# Antibody Fv variants against a Mycobacterium antibiotic biosynthesis monooxygenase

Target, antibiotic biosynthesis monooxygenase from Mycobacterium: MTVTVTLELRFKPEEVAAGRELMGRTLEVTRAFEGNVRTYTLVDADDEAHWLIYEIWESVEADDAYRAFRAGEGKVTQLPPLLAAPPVKTRYVDSDI

Starting Fv, numbered sequentially along each chain: VH: QVQLTESGPGLVAPSQSLSITCTVSGFSPTFSLDHWVRQPPGKGLEWLVVISFNNRKFYNSALKSRLSISKDNSKSQVFLKMNSLQTDDTAMYYCARFADEWYWGQGTTLTVSS VL: DIELTQSPATLSVTPGDSVSLSCRASQSVFSNLHWYQQKSHESPRLLIKYVSSRDSGIPSRFSGSGSGTDFTLSINSVETEDFGMYFCQQTEEYPLTFGGGTKLEIK

Predicted starting complex, target first:
């Protein structure tokens, strides 16, 4: 069963250009990772430093494998210094509505 | 220094198959995406196919039935195969690798002619 | 598939002119839009990545802008070494696609 994951990012205003470049490179790997169905990059229409990464995964297991990758070998150590606040990750399942 | 080198047959007859090898030297990436791109003479760039570090593959929609990609990590090689060649498959064929940065080979020419 | 349409097809200019090249996507590619330069008999050379970030060693006269579906490569004060082909590429979704190119040539 597919799951949807959102990753909310708040960049320091002066780091938006660097954040764009870093996330572009990071998400190239994400889109090619086994089980990623789709990954969208959304930017707050009123705040270019406020982003939402919207990910669809084939299963909870696929998302878990990806998170384990990012916690280990695939860790993006360049991201925290660019952020004004910690990322917020939320995982959703489909609604019956 | 990262270097990508394509090697292929140069000239083939219509209806035959193309096999090109990309050999990558100068680094040992943990996570890379390996692409093939072609360019017909005097025309634009056309993306063909990618293979990911965990063997996921994506194909050009119009060419999918004729393309295959594989790799041998122990030899640092990526292989392109294309079947049922026609004269309009004549092009420069490039391999390219994404590993935080993009790296391009110099290309190898394929001419499809009787 | 995301189609990228570049305009104009050919741009004839005198060295010292400033120019803008257009790339339009058939659907949003967000910031996953890149620009390449290609001179005769050479491999493509990445100029601008992720809309506006110059690749290493690229002169500051090159700049990129845009978002979503409408993107521009600007060259301030064209130099003789800048003549050649320019391609945009999207990496938002597979299959990856390139624009048809703009030829920048001397007037």
């Amino acid at each position: 069963m597919t799951v949807t994951v959102t990753l909310e990012l708040r960049f320091k205003p002066e780091e938006v250009a660097a954040g764009r470049e870093l996330m572009g490179r990071t998400l190239e790997v994400t889109r090619a990772f086994e089980g990623n169905v789709r990954t969208y990059t959304l930017v707050d229409a009123d705040d270019e430093a406020h982003w939402l990464i919207y990910e669809i995964w084939e299963s909870v297991e696929a998302d878990d494998a990806y998170r384990a990758f990012r916690a280990g070998e695939g860790k993006v150590t360049q991201l925290p210094p660019l952020l004004a606040a910690p990322p917020v990750k939320t995982r959703y399942v489909d609604s019956d509505i | 220094q990262v270097q990508l080198t394509e090697s292929g047959p140069g000239l083939v007859a219509p209806s035959q198959s193309l096999s090109i090898t990309c050999t990558v030297s100068g680094f040992s990436p943990t996570f890379s995406l390996d692409h093939w791109v072609r360019q017909p003479p005097g025309k634009g760039l056309e993306w063909l196919v990618v293979i990911s570090f965990n063997n996921r593959k994506f194909y050009n929609s119009a060419l999918k039935s004729r393309l295959s990609i594989s790799k041998d990590n122990s030899k640092s090689q990526v292989f392109l195969k294309m079947n049922s060649l026609q004269t309009d498959d004549t092009a420069m064929y490039y391999c390219a690798r994404f590993a935080d940065e993009w790296y391009w080979g110099q290309g190898t020419t394929l001419t499809v002619s009787s | 598939d995301i189609e990228l349409t570049q305009s104009p097809a050919t741009l004839s200019v005198t060295p010292g002119d400033s120019v803008s090249l257009s790339c339009r996507a058939s659907q949003s590619v967000f910031s996953n839009l890149h620009w390449y330069q290609q001179k005769s008999h050479e491999s493509p050379r990445l100029l601008i990545k992720y809309v506006s970030s110059r690749d290493s060693g690229i002169p500051s006269r090159f700049s990129g802008s845009g978002s979503g579906t409408d993107f521009t490569l600007s060259i301030n004060s064209v130099e003789t070494e800048d003549f050649g082909m320019y391609f945009c590429q999207q990496t938002e979704e597979y299959p990856l696609t390139f624009g048809g190119g703009t030829k920048l040539e001397i007037k």

All structures and binding effects here are model predictions, and experiments could show otherwise.

## CDR-H2 and the target loop

The first variant combines VH R56M/VL N32E. VH Arg56, in CDR-H2, hydrogen-bonds to the backbone of target Arg31, Phe33 and Asn36, where a helix gives way to a loop. VL Asn32, in CDR-L1, only grazes target Gly24 and Arg31. The predicted effect on binding is strongly unfavorable. The complex cannot be modelled reliably, so the edits cannot be told apart, although methionine lacks arginine's hydrogen-bond donors. The starting Fv remains the working design.

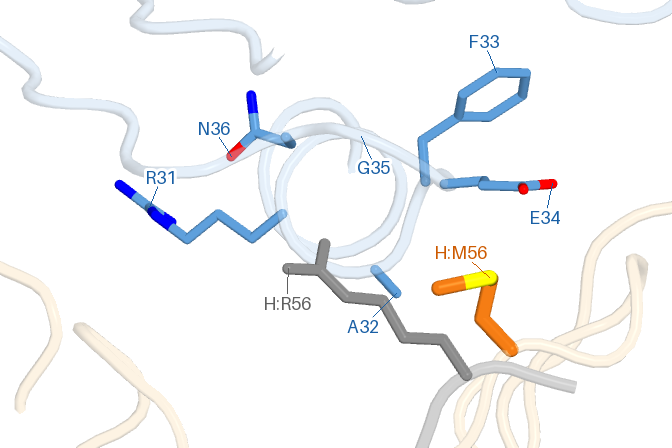
VH R56M beside target Arg31 through Asn36, with the old side chain gray, the new one orange and target residues blue. The close-ups each come from a single predicted structure, whose polar contacts are dashed; the text counts only contacts that most of the models share.

VH R56L changes the same arginine alone. After this edit, the binder is predicted to hold the target far more loosely than the working design does. Again no reliable binding geometry emerges. Backbone carbonyls at the end of a helix welcome donors and positive charge, and leucine, like methionine, offers neither, which probably explains the loss. Arg56 stays.

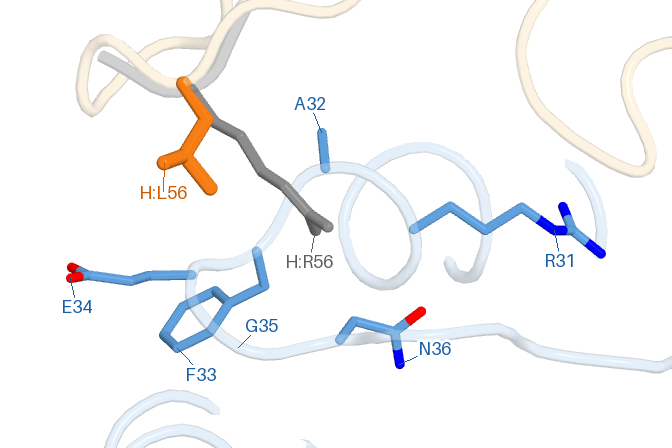
VH R56L beside target Arg31 through Asn36.

## The VL face and CDR-H1

Consider VL K49E, at a framework lysine that packs against target Glu21 and forms a salt bridge with it. Relative to the working design, predicted affinity is lowered. The glutamate pairs with target Arg25, and VL Tyr50 gains a hydrogen bond to target Glu28, but the new negative charge sits close to Glu21. Turning that attraction into repulsion seems to outweigh the gains, and Lys49 is retained.

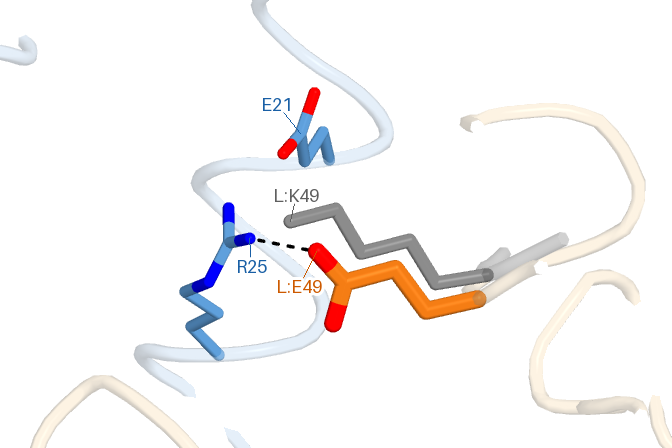
VL K49E with target Glu21 and Arg25.

The next variant is VH F31Y/VL E92Q. VH Phe31, in CDR-H1, rests on target Phe69 and Glu73. VL Glu92, in CDR-L3, forms salt bridges with target Arg31 and Arg38 and a hydrogen bond from its own backbone to Arg31. Together the edits increase computed affinity, and both enter the working design.

VH Tyr31 lies against target Val29, Phe69 and Gly74. VL Gln92 gives up the salt bridges but keeps the backbone bond, hydrogen-bonds to the backbone of target Thr39 and packs on target Tyr40. VL Tyr50 gains a bond to target Glu28 and stops packing on target Glu21, while VL Ser31 stops packing on target Arg20. Glutamine's amide can donate a hydrogen bond, which may suit the target strand, but neither edit can be credited separately.

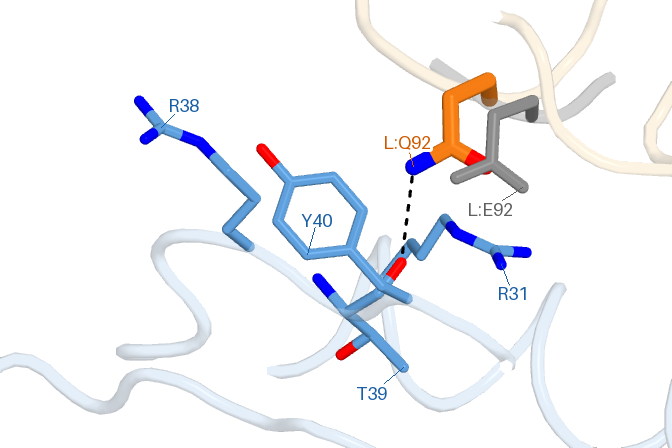
VL E92Q with target Arg31, Arg38, Thr39 and Tyr40.

VL S31R/V51I alters two neighbors of target Arg20: Ser31 in CDR-L1 hydrogen-bonds to it, and Val51 in CDR-L2 brushes it. The predicted effect is unfavorable, and both edits are dropped. The new arginine packs against Arg20, bringing like charges together, while the isoleucine makes no lasting target contact. Repulsion is a plausible cause, though added bulk at either position could contribute.

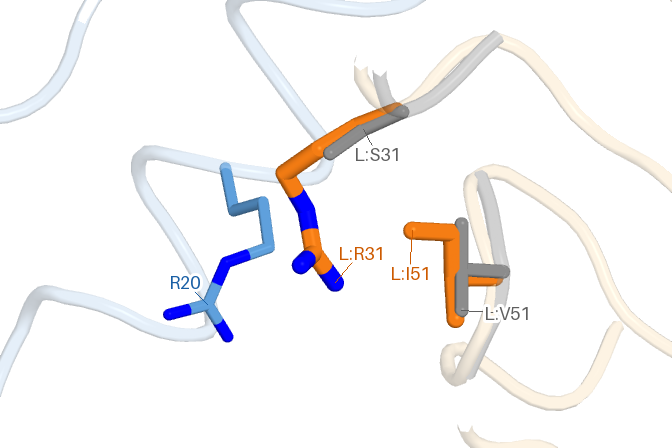
VL S31R/V51I with target Arg20.

VL V51A shortens that same marginally contacting valine. The binder is now expected to hold the target more tightly than the working design does, and the edit is carried forward. Alanine still only brushes target Arg20, and VL Gln92 loses its packing on target Tyr40, so the contacts do not explain the gain.

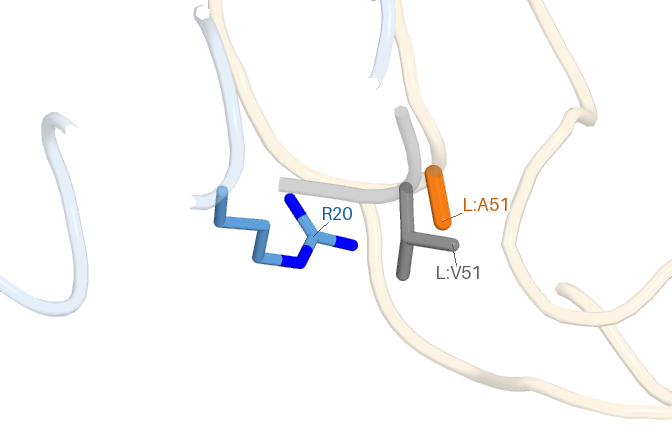
VL V51A with target Arg20.

## CDR-H2 and CDR-H3

Consider VH S52V, at a CDR-H2 serine in faint contact with target Ala32. Predicted affinity is neither raised nor lowered, and the serine stays. Valine packs on Ala32, and VH Arg56 shifts one backbone hydrogen bond from target Arg31 to Ala32, while VL Gln92 loses its own backbone bond to Arg31. The added packing and the lost bond may cancel.

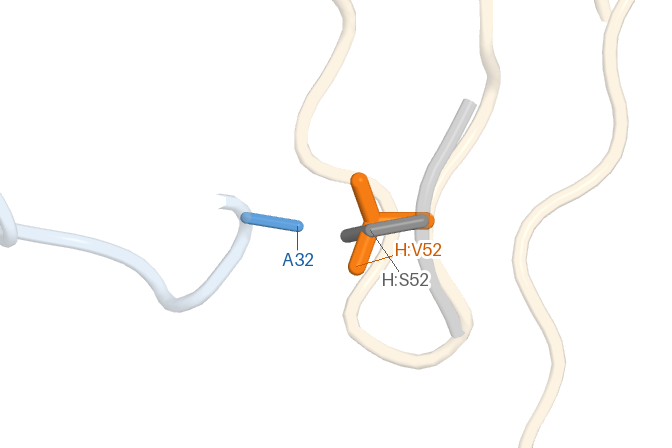
VH S52V with target Ala32.

VH F98E replaces a CDR-H3 ring that lies on target Arg25 and Glu28. The change sharply decreases computed affinity and is discarded. The glutamate presses against the like-charged Glu28. VH Asp100 trades its salt bridge with Arg25 for a backbone hydrogen bond, and VL Lys49 comes close to Arg25, another like-charge pairing. VL Ser53 gains a hydrogen bond to target Glu21. Losing the ring and disturbing these charges probably both matter.

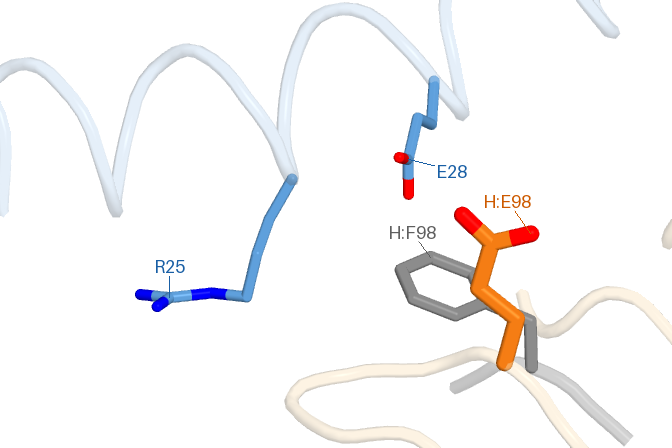
VH F98E with target Arg25 and Glu28.

## VL beside target Arg20

VL S53D changes a CDR-L2 serine that just reaches target Arg20. The predicted effect on binding is neutral, and the edit is not kept. Aspartate does form a salt bridge with Arg20, but the pairing may only repay the cost of drawing both charges away from water.

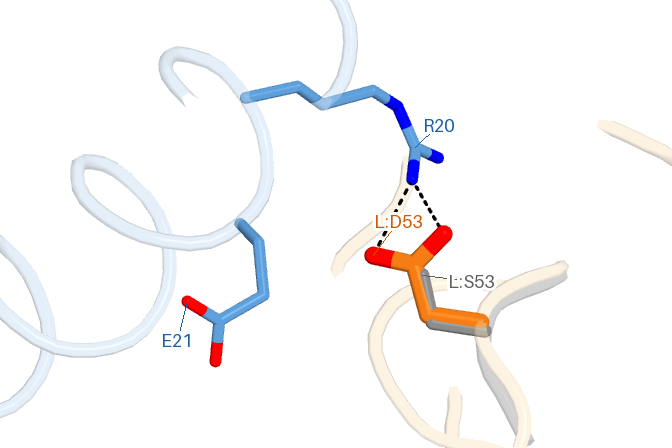
VL S53D with target Arg20 and Glu21.

VL S31D replaces the serine that hydrogen-bonds to target Arg20. The binder is predicted to hold on about as tightly as the working design does, which is left unchanged. The hydrogen bond becomes a salt bridge, suggesting again that pairing with this arginine brings little net benefit.

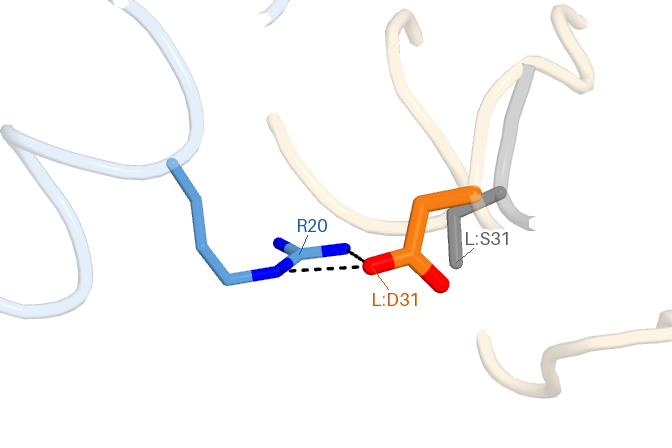
VL S31D with target Arg20.

Consider VL S31G, which removes that serine's hydrogen-bonding side chain altogether. Predicted affinity is raised, and Gly31 joins the working design. Glycine makes only glancing contact with target Arg20, so no new interaction accounts for the result. Extra room or backbone freedom in CDR-L1 may help, which would also be compatible with the arginine and aspartate variants.

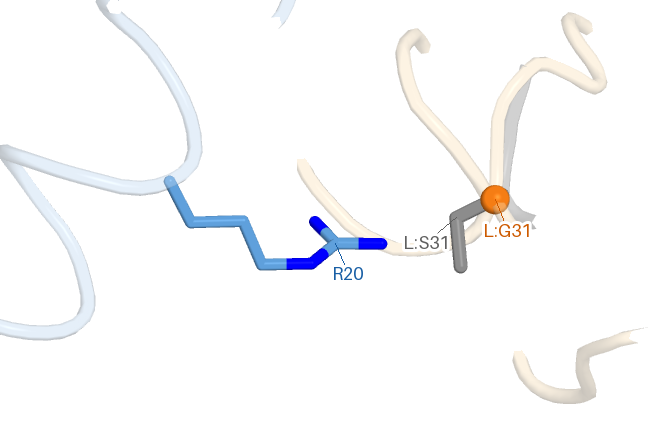
VL S31G with target Arg20.

## CDR contacts across both chains

VH N54Q lengthens a CDR-H2 side chain that skims target Ala32, Phe33 and Glu34. The change increases computed affinity and is adopted. Glutamine packs on Phe33 and hydrogen-bonds to the backbone of Glu34. Its extra methylene probably brings the amide within reach of the target loop.

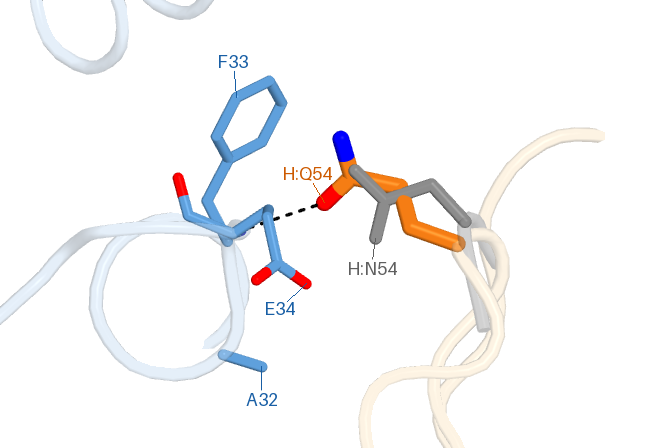
VH N54Q with target Ala32, Phe33 and Glu34.

VL S52G removes a CDR-L2 hydroxyl that hydrogen-bonds to target Arg20. The prediction is neutral, and Ser52 remains. Glycine keeps only a faint contact with Arg20, and VL Tyr50 loses its bond to the backbone of target Arg25. Either these bonds contribute little or added flexibility offsets their loss.

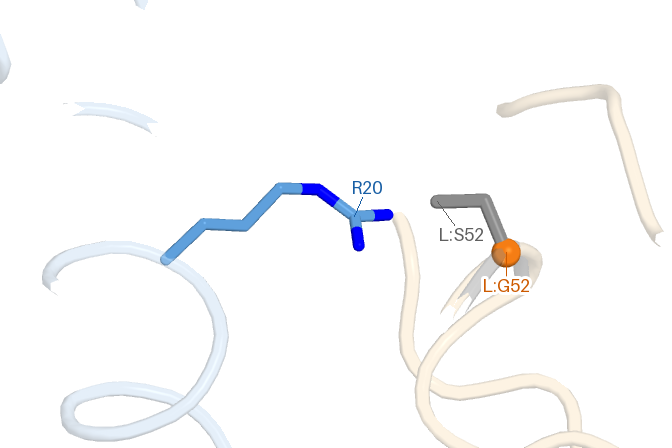
VL S52G with target Arg20.

VL S53I replaces a serine that now grazes both target Arg20 and Glu21. The binder is expected to grip about as tightly as the working design does, and the edit is set aside. Isoleucine packs on Glu21, but VL Tyr50 and Thr91 lose their packing on target Arg25 and Glu28, respectively, and VL Gln92 loses a hydrogen bond to target Arg31. The local gain may be offset by these losses.

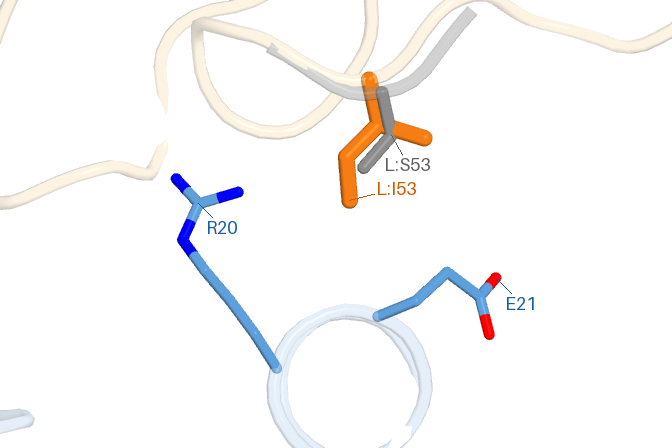
VL S53I with target Arg20 and Glu21.

Consider VH F98Y, which adds a hydroxyl to the ring lying on target Arg25 and Glu28. Predicted affinity is essentially unchanged, and Phe98 stays. Tyrosine still packs on Glu28, with a hydrogen bond to the Arg25 backbone in place of packing there. Set beside the glutamate variant, this suggests that an uncharged aromatic ring is what suits the position.

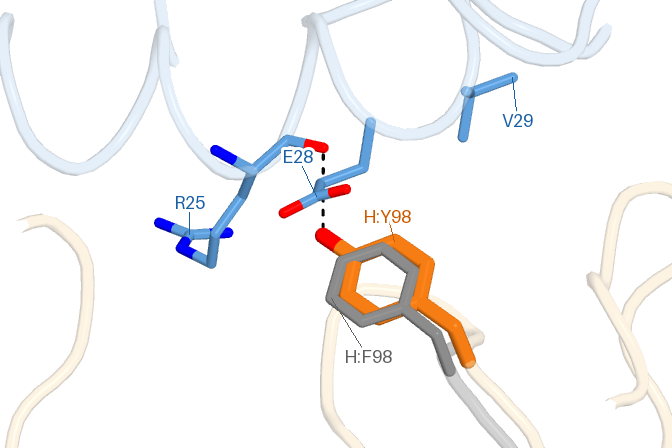
VH F98Y with target Arg25, Glu28 and Val29.

VL E93I changes a CDR-L3 glutamate that began in a salt bridge with target Arg38 but hardly reaches it in the working design. The change does not alter computed affinity and is not carried forward. Isoleucine is just as loosely engaged, so the charge here appears dispensable.

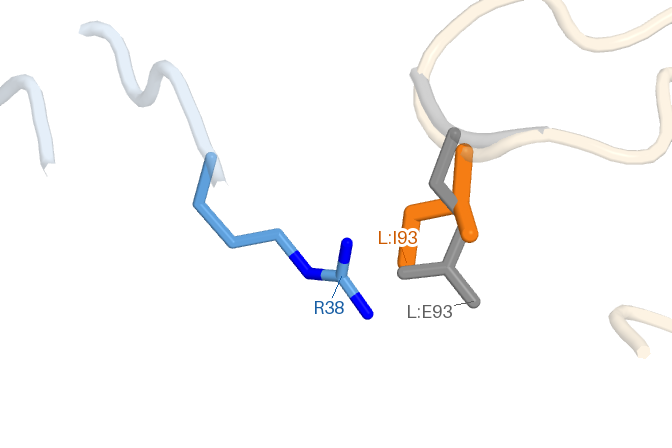
VL E93I with target Arg38.

VL S53G strips the side chain from the serine grazing target Arg20 and Glu21. The predicted effect is neutral, and the working design stands. Glycine has no persistent target contact, and VL Thr91 stops packing on target Glu28. With aspartate, isoleucine and glycine all tolerated, position 53 seems to contribute little.

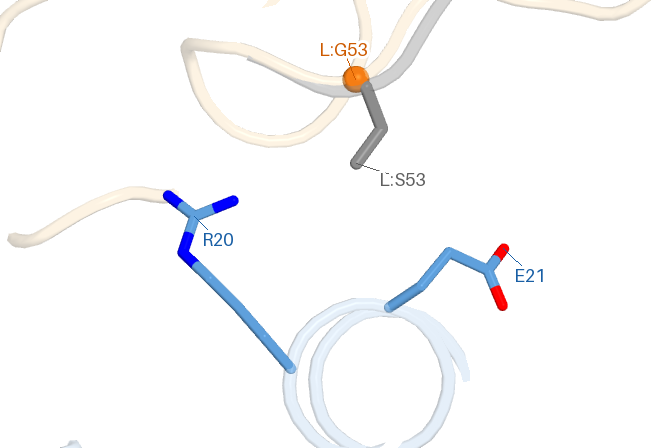
VL S53G with target Arg20 and Glu21.

VH R56K replaces the arginine that bonds to the backbone of target Arg31, Phe33 and Asn36 and now also packs on target Phe33 and Glu34. The binder is predicted to hold on about as tightly as the working design does, and arginine is retained. Lysine exchanges those contacts for a salt bridge with Glu34, while VH Phe58 gains packing on target Ala32. Given the methionine and leucine variants, positive charge appears to matter more than the exact bonds.

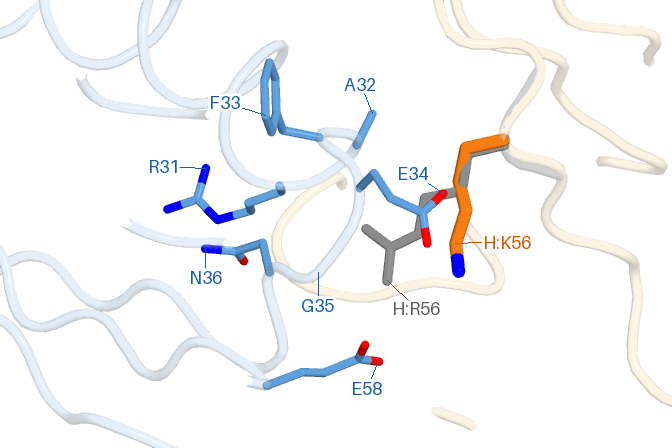
VH R56K with target Arg31 through Asn36 and Glu58.

## What the target favors

The best design overall carries VH F31Y/N54Q and VL S31G/V51A/E92Q. It is predicted to bind far better than the starting Fv, with a confidently modelled interface.

Final Fv: VH: QVQLTESGPGLVAPSQSLSITCTVSGFSPTYSLDHWVRQPPGKGLEWLVVISFQNRKFYNSALKSRLSISKDNSKSQVFLKMNSLQTDDTAMYYCARFADEWYWGQGTTLTVSS VL: DIELTQSPATLSVTPGDSVSLSCRASQSVFGNLHWYQQKSHESPRLLIKYASSRDSGIPSRFSGSGSGTDFTLSINSVETEDFGMYFCQQTQEYPLTFGGGTKLEIK

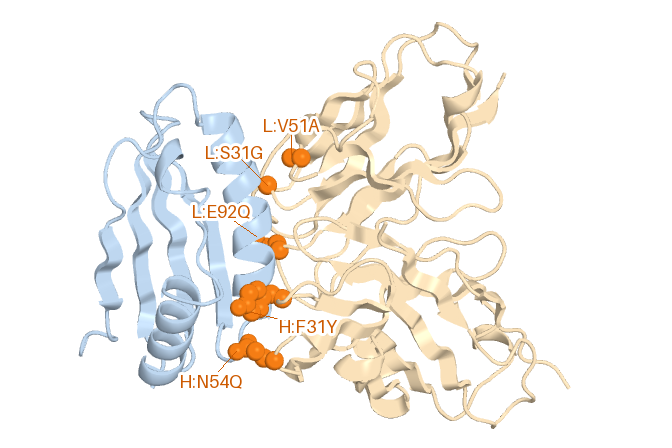
The final complex, with the target pale blue, the binder pale orange and side chains that differ from the start as orange spheres.

Along the target loop from Phe33 to Asn36, the predictions favor arginine or lysine at VH 56 and glutamine at VH 54. On the preceding helix, they favor phenylalanine or tyrosine at VH 98 against target Glu28, and lysine at VL 49 opposite target Glu21. VH Tyr31, on target Phe69, and VL Gln92, bonded to target Arg31 and Thr39, are favored as a pair.

Several unedited residues also carry the modelled interface, though their preferences are untested. VH Phe53 covers target Val29, Phe33 and Phe69, and VH Leu33 and VL Tyr94 meet target Ala32. VH Asp100 pairs with target Arg25, VL Tyr50 and Thr91 bond to target Glu28, and VL Phe30 lies on target Tyr40 and Thr41.

Near target Arg20, the predictions favor small residues, glycine at VL 31 and alanine at VL 51, and added salt bridges bring no gain. They argue against a hydrophobic side chain at VH 56, against glutamate at VH 98 or VL 49, and against combining arginine at VL 31 with isoleucine at VL 51.